A lysine reaches out from a loop of our target and hydrogen-bonds to the binder's backbone. It belongs to a DYW domain-containing protein from land plants, and the binder is a 75-residue minibinder. Every structure here, and every verdict on binding, is computed rather than measured.

The target sequence is: MKHISELDPLNDYAEVGKWEQVTKIRKLMKNRGVKKTPGCSSITIDRTVHEFVAGDESHPECDEIFERWEKLLVKMKEEGYVPNTSVVLLDVEDKEKEKFLFRHSEKLALVYGLMNTKPGMPIRIMKNLRVCEDCHAAFKILSAIEKKEIVVRDRSRFHCFKNGDCTCKDYW

The starting binder is: QFNYPFDNFSKEETQIFYEIFKELLKSQGINVSKKTVDELVVSLMEFLNEYSVDYTDKQLDRYIELLIKEGRRRQ

In silico complex, binder last:
């Protein structure tokens, strides 16, 4: 393994410039820590509310949720799902990028709902933030694949996903 | 000039992140269209908007590295 001091001069300039800007991002995020509300989604199943927070892997069924998502993702890609519209221009075979996209709280809640909601019953999710573009696209496709009505109340509105479409008509 | 809304960030804060990311791409020698810069910043800000501040620096660094790779691919 090479020490950082073994990098050539052009590589050193690029690494310093990168580090400077990344450090600014880190500092801005740490300074906002107290004032930031992470994404949180809840789902009600059999009168019990289950909550999911973005990036929180403490859920007792976390591994099963991730495993189920990976199987769903294969089916979704076969039906034309391309992860994240801004990230759609990324290499879709890069599982690291897709793993980061999965950690949004509404995706965790949806997968849990698919695992635990009775046939014929809609999945109902509350999200404290605006549903991101990637999650919106994923929910449209999953409503068709799983033949499931998915209702999401985000910060602004209800989205009803059914048969591959959303009542918002992709304007939210 | 950057109008995509994020619940946890003001327009002014969003613009600051946008300028930082532009300088990041410049520091890496990546020259891409304004449309591409906007899309990469949306991806960064969606990540930052959703995730807890307890998220480790390594995970943030890794996500930024993926965005840099995509910028280079589109160059």
């Amino acid at each position: 393994m090479k020490h950082i001091s073994e990098l050539d001069p052009l590589n050193d300039y690029a690494e310093v410039g990168k580090w400077e800007q990344v450090t600014k991002i880190r500092k801005l995020m740490k300074n906002r820590g107290v004032k930031k509300t992470p994404g949180c989604s809840s789902i009600t199943i059999d009168r019990t509310v289950h909550e999911f927070v973005a990036g929180d892997e403490s859920h007792p069924e976390c591994d099963e949720i991730f495993e189920r998502w990976e199987k769903l993702l294969v089916k979704m890609k076969e039906e034309g799902y391309v992860p994240n519209t801004s990230v759609v221009l990324l290499d879709v075979e890069d599982k690291e990028k897709e793993k980061f996209l999965f950690r949004h709280s509404e995706k965790l809640a949806l997968v849990y709902g698919l695992m635990n909601t009775k046939p014929g019953m809609p999945i109902r999710i509350m999200k404290n933030l605006r549903v991101c573009e990637d999650c919106h696209a994923a929910f449209k496709i999953l409503s068709a694949i799983e033949k499931k009505e998915i209702v999401v109340r985000d910060r602004s509105r209800f989205h009803c996903f059914k048969n591959g479409d959303c009542t918002c008509k992709d304007y939210w | 000039q950057f109008n995509y809304p994020f619940d946890n960030f003001s327009k002014e804060e969003t613009q600051i992140f946008y300028e930082i990311f532009k300088e990041l791409l410049k520091s890496q020698g990546i020259n891409v269209s304004k449309k591409t810069v906007d899309e990469l910043v949306v991806s960064l800000m969606e990540f930052l908007n959703e995730y807890s501040v307890d998220y480790t620096d390594k995970q943030l660094d890794r996500y930024i590295e993926l965005l840099i790779k995509e910028g280079r691919r589109r160059q």

That lysine is the target's Lys36. Nearby, a target helix presents hydrophobic Ile25, Leu28 and Met29 among basic residues, and the binder's first and third helices rest against it. The end of the binder's second helix meets the target around His104 and Lys127. Each variant is built on the best design so far, which we call the parent, and compared with it.

Given Val53Tyr/Leu60Glu, the variant is expected to fall short of the parent in binding. On the third helix, Val53 rests against target Lys36, whereas tyrosine only grazes the target. Glu60 trades leucine's packing on target Ile25 and Arg26 for salt bridges to Arg26 and Lys36. The binder shifts, and its Asp7 loses target Arg155, so the new bridges apparently do not repay their cost.

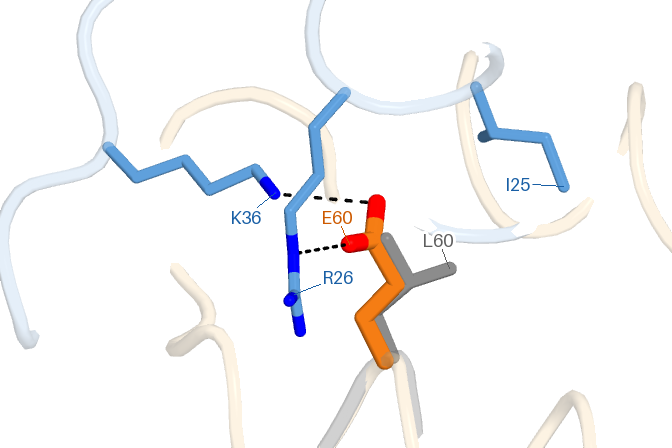
Leu60Glu with the old binder laid onto the new pose: old side chain gray, new one orange, and target Ile25, Arg26 and Lys36 blue. The close-ups each come from a single predicted structure, whose polar contacts are dashed; only those that persist from model to model count as bonds in the text.

There is reason to expect that Leu24Lys makes binding much weaker. This first-helix leucine lies against target Lys18 and Gln21, and the variant cannot be placed reliably. A positive charge beside Lys18 is a plausible cause.

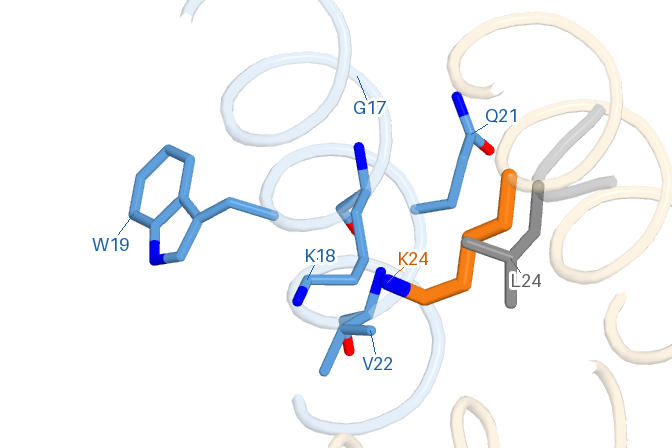
Leu24Lys, overlaid on the parent's pose, near target Lys18, Gln21 and Val22.

The Phe9Tyr/Glu70Asn variant is predicted to bind far more weakly than the parent. Phe9, in the opening loop, nestles against target Met29 and Arg32, while Glu70, on the third helix, touches target Leu89. No dependable pose emerges, and we cannot separate the added hydroxyl from the lost charge.

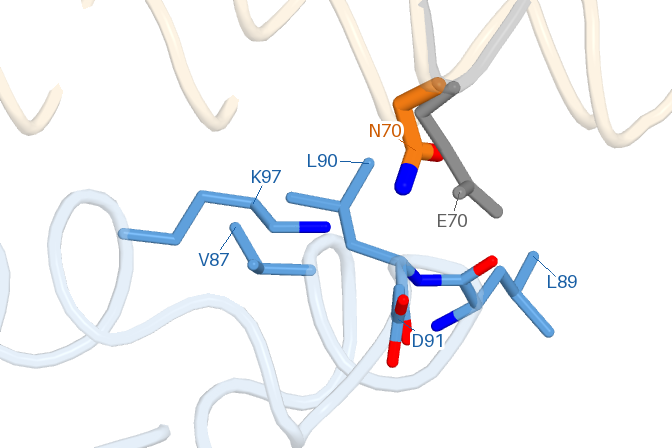
Glu70Asn, overlaid on the parent's pose, near target Val87, Leu89 and Lys97.

According to the structural model, Tyr51Asp greatly decreases binding. From the loop after the second helix, tyrosine lies against target Ala54, Gly55 and Arg103. Aspartate merely brushes target Thr37, the pose moves, and the binder's neighbouring Glu50 loses contacts too. A small carboxylate seems unable to stand in for the ring.

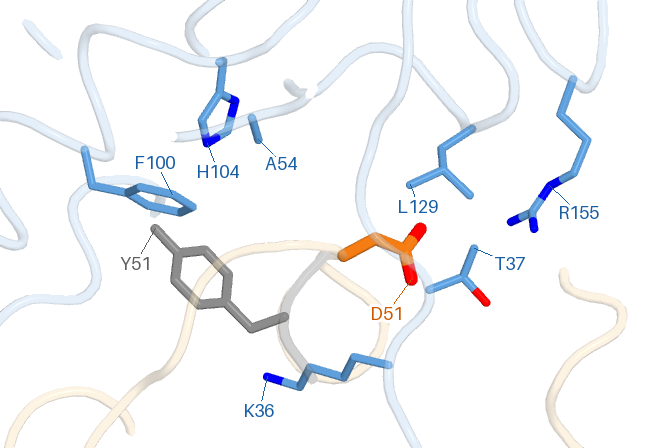
Tyr51Asp with target Lys36, Thr37, Ala54 and Phe100.

The binder bearing Glu50Thr is predicted to stick far less well than the parent. Glu50 ends the second helix, forming a salt bridge to target Lys127 and hydrogen bonds to target Ser105. The variant has no trustworthy placement, probably because short, neutral threonine cannot reproduce that network.

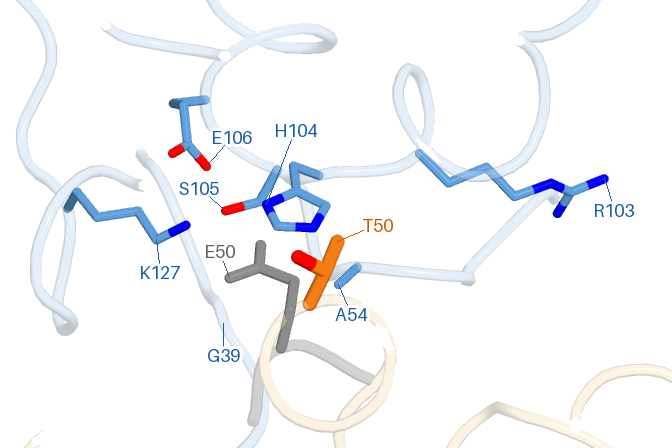
Glu50Thr, overlaid on the parent's pose, with target His104, Ser105 and Lys127.

With Gln28Phe/Glu39Leu in place, modelled binding is weaker than the parent's. On the first helix, phenylalanine keeps contact with target Lys18 but cannot make glutamine's hydrogen bond to the backbone of target Ala14. Leu39, on the second helix, newly touches target Thr85, yet the binder's Glu23 and Ser27 let go. The added hydrophobic contact seems not to compensate.

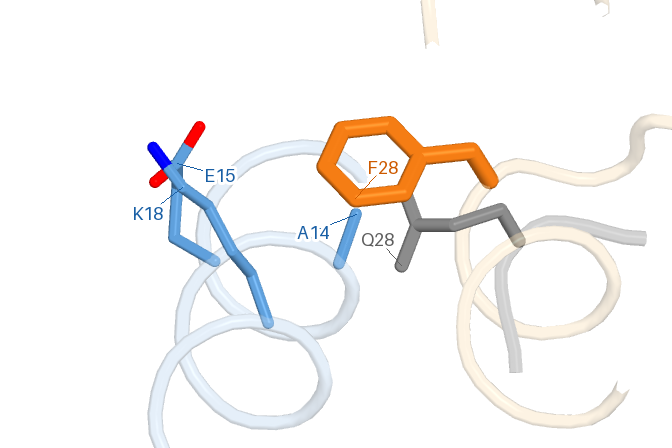
Gln28Phe with target Ala14, Glu15 and Lys18.

Given Glu13Pro/Glu23Asp, the variant is expected to fall far short of the parent. On the first helix, Glu13 forms a salt bridge with target Arg32, and Glu23 touches target Gln21. Proline removes a charge and may disturb the helix, while aspartate shortens the reach. Either could matter, as the resulting pose is uncertain.

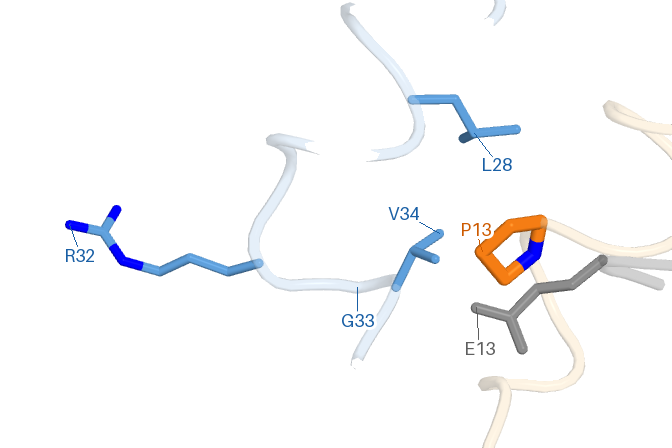
Glu13Pro with target Leu28 and Arg32.

There is reason to expect that Tyr51Phe/Arg62Lys makes binding stronger. Phe51 gives up the hydrogen bond to the backbone of target Phe100, but keeps the ring's packing and adds target Leu101 and Phe102. On the third helix, Arg62 only skims target Glu96, and Lys62 finds no steady partner. The ring at 51 appears to matter more than its hydroxyl, though neither mutation is tested alone. Both carry forward into the new parent.

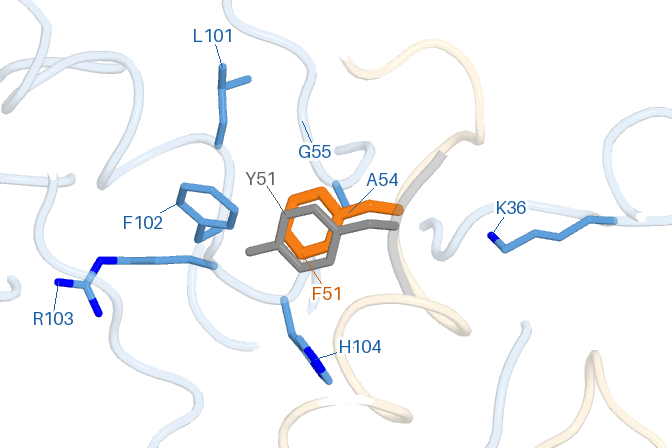
Tyr51Phe with target Ala54, Gly55, Leu101, Phe102 and Arg103.

The Tyr4Phe/Phe17Ile variant is predicted to show weaker binding than this parent. In the opening loop, removing Tyr4's hydroxyl costs hydrogen bonds to target Arg130 and Glu133. On the first helix, Phe17 spans target Ile25, Leu28 and Met29, while the smaller isoleucine reaches only Leu28. Both losses may contribute.

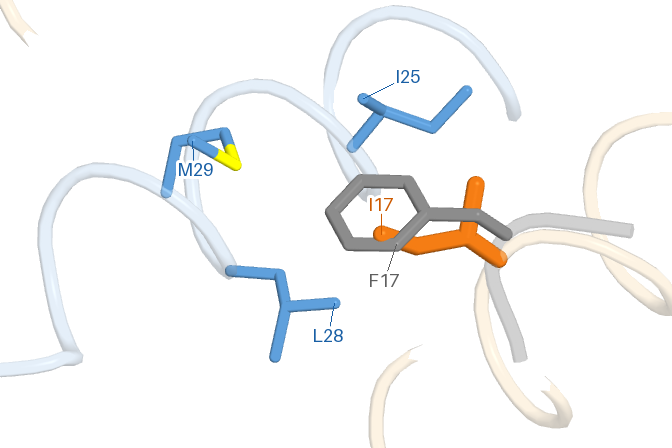
Phe17Ile with target Ile25, Leu28 and Met29.

According to the structural model, Lys58Arg sharply decreases binding. Neither side chain at this third-helix position steadily touches the target. Elsewhere, the binder's Asp57 loses its salt bridge to target Arg26, but the contacts do not really explain so large a drop.

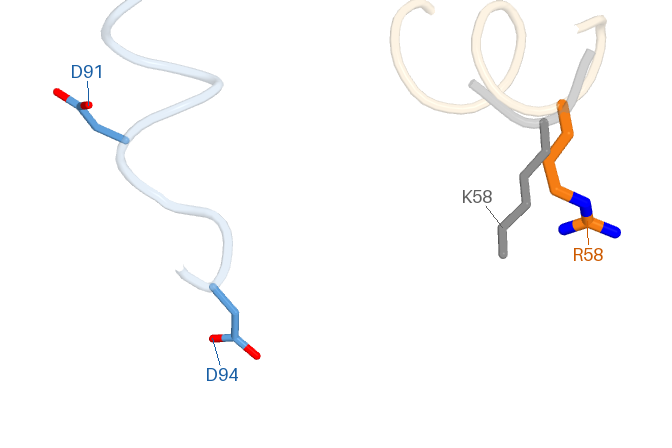
Lys58Arg with target Asp91 and Asp94.

The binder bearing Pro5Glu/Leu60Asp is predicted to hold the target much less well than the parent. In the opening loop, Glu5 replaces proline's packing against target Arg130 with a salt bridge. Asp60, however, loses touch with target Ile25 and Arg26. Both acids tried at 60 accompany a decline, suggesting a need for leucine's hydrophobic bulk, although each comes with another mutation.

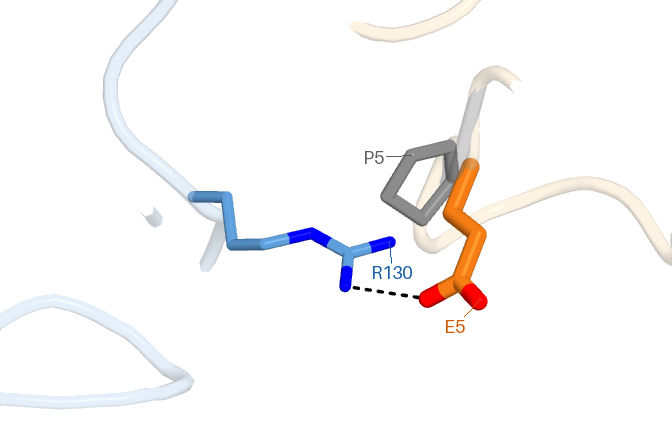
Pro5Glu with target Arg130.

With Asp7Gln/Ser43Leu in place, computed binding is far weaker than the parent's. Gln7, in the opening loop, keeps the hydrogen bond to the backbone of target Arg130 but forfeits the salt bridge to target Arg155. Leu43, on the second helix, settles against target Ser86, which serine hardly reaches. The binder shifts, perhaps from the lost charge, perhaps from the added bulk.

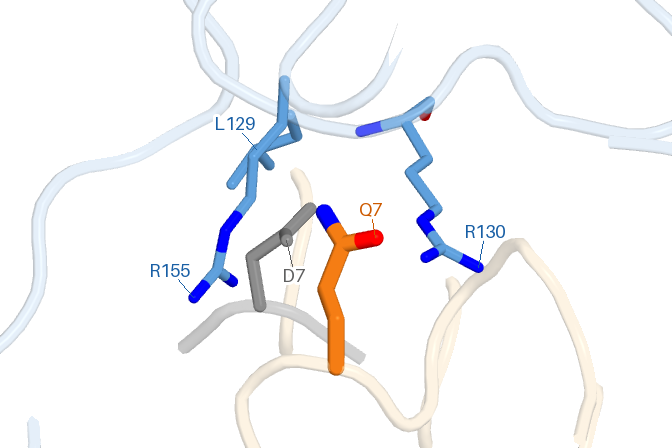
Asp7Gln with target Leu129, Arg130 and Arg155.

Given Ser43Arg/Tyr63Ile, the variant is expected to trail the parent by a wide margin. Arg43 gains contact with target Asn84, but replacing the third helix's Tyr63 removes its packing against target Phe102. The binder's Asn8 and Asn49 also release target Lys36. The missing ring may be responsible, or position 43 may prefer something small.

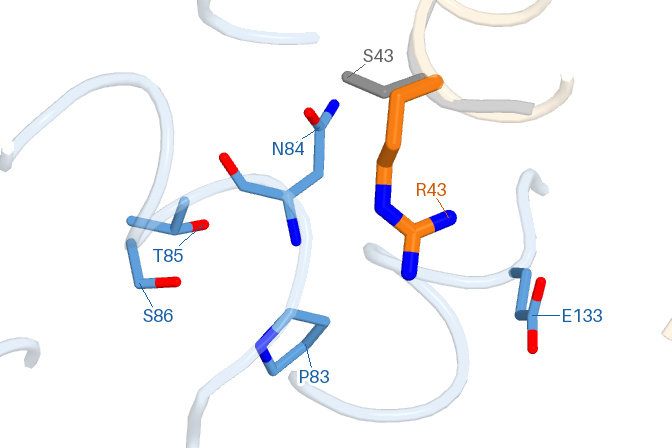
Ser43Arg with target Asn84, Thr85 and Ser86.

There is reason to expect that Asn49Asp makes binding far weaker. This second-helix residue keeps its backbone hydrogen bond to target Lys36, so its own contacts offer no explanation. The added charge might be unwelcome, since the binder's Glu46 now sits close to the like-charged target Glu133.

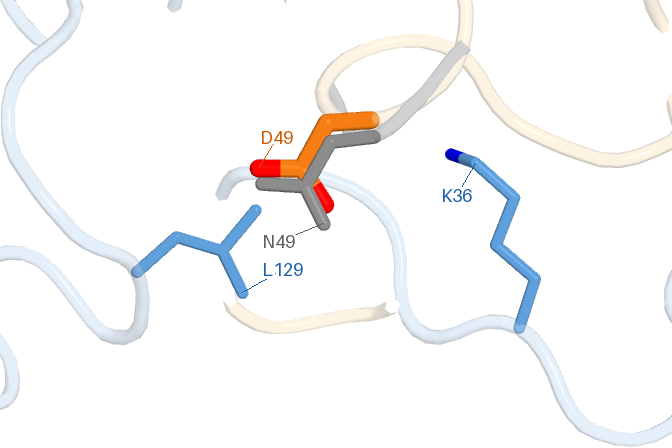
Asn49Asp with target Lys36 and Leu129.

The Ile68Tyr variant is expected to bind much more weakly than the parent. Either side chain on the third helix touches target Lys18, but with tyrosine the binder's Glu23, Ser27 and Gln28 lose contacts. The larger ring may be nudging the first helix away.

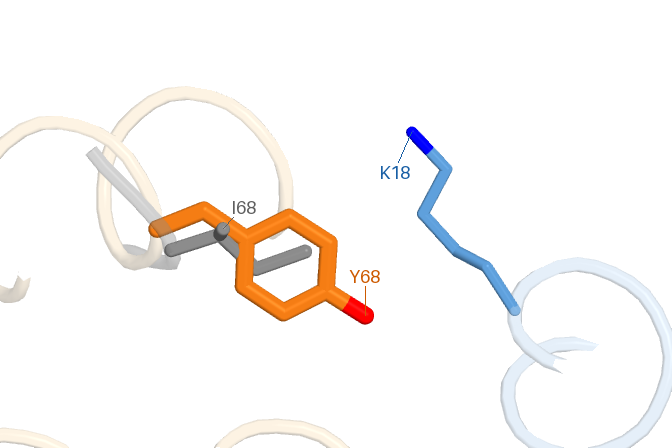
Ile68Tyr with target Lys18.

According to the structural model, Tyr4Pro/Glu46His greatly decreases binding. Pro4 abandons tyrosine's contacts with target Arg130 and Glu133. His46, on the second helix, stays with target His104 but loses Cys132. The pose moves, and the binder's Asn8, Leu48 and Asn49 lose contacts with target Lys36, a disruption that either mutation could start.

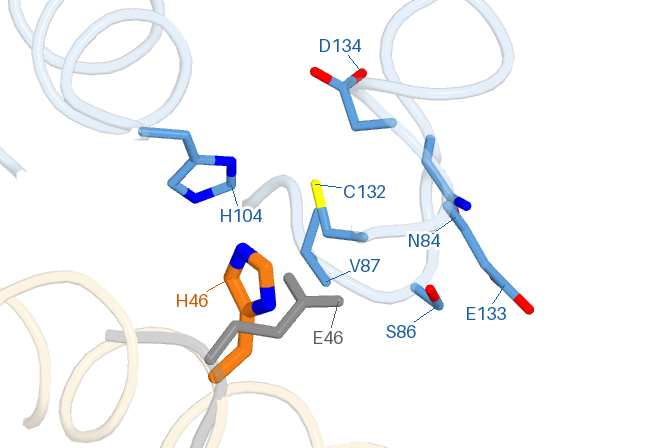
Glu46His with target His104, Cys132 and Glu133.

The binder bearing Thr56Val is predicted to stick better than the parent. Threonine at this third-helix position has no steady target partner, whereas valine packs against target Met29. Swapping a hydroxyl for a methyl at nearly the same size plausibly suits that hydrophobic patch. The binder's Phe47 and Tyr55 also pick up target Phe100, although Glu50 loses a hydrogen bond to target Ser105. This mutation is kept.

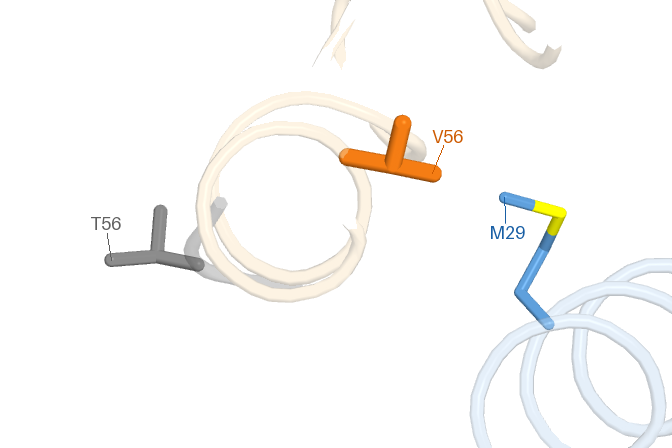
Thr56Val with target Met29, the old binder laid onto the new pose.

The best design therefore carries Tyr51Phe/Thr56Val/Arg62Lys. Its interface is confidently modelled, and its predicted binding is far better than the starting design's.

Its sequence is: QFNYPFDNFSKEETQIFYEIFKELLKSQGINVSKKTVDELVVSLMEFLNEFSVDYVDKQLDKYIELLIKEGRRRQ

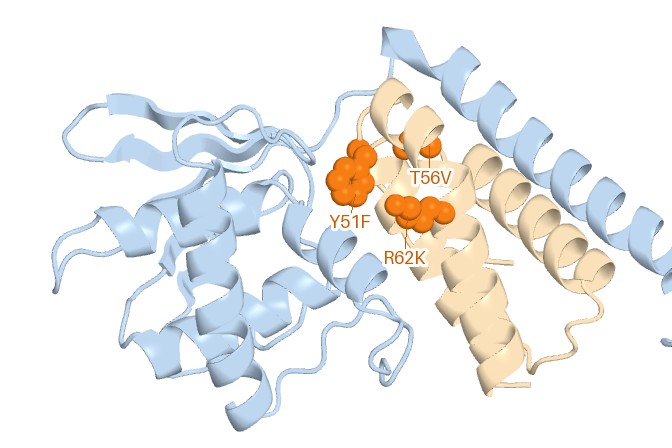
The final complex, with the target pale blue, the binder pale orange and the mutated side chains as orange spheres.

So what does this target want? The predictions favor hydrophobic side chains over its Ile25, Leu28 and Met29, supplied by the binder's Phe9, Phe17, Val56 and Leu60, with Leu24 further along the same target helix. They favor an aromatic ring at binder position 51, where the hydroxyl is dispensable, and a glutamate at 50 to reach target Lys127. Beside these, the binder's backbone holds target Lys36. Paired mutations suggest, less firmly, keeping the binder's Tyr4 and Tyr63, along with acidic Asp7 and Glu13 opposite target Arg155 and Arg32.

On the binder, the predictions argue against lysine at 24, acids at 49, 51 and probably 60, tyrosine at 68 and, for unclear reasons, arginine at 58. A new salt bridge is no guarantee of a gain. What the predictions favor is a modest increase in hydrophobic character at nearly unchanged size, with the charged anchors left in place.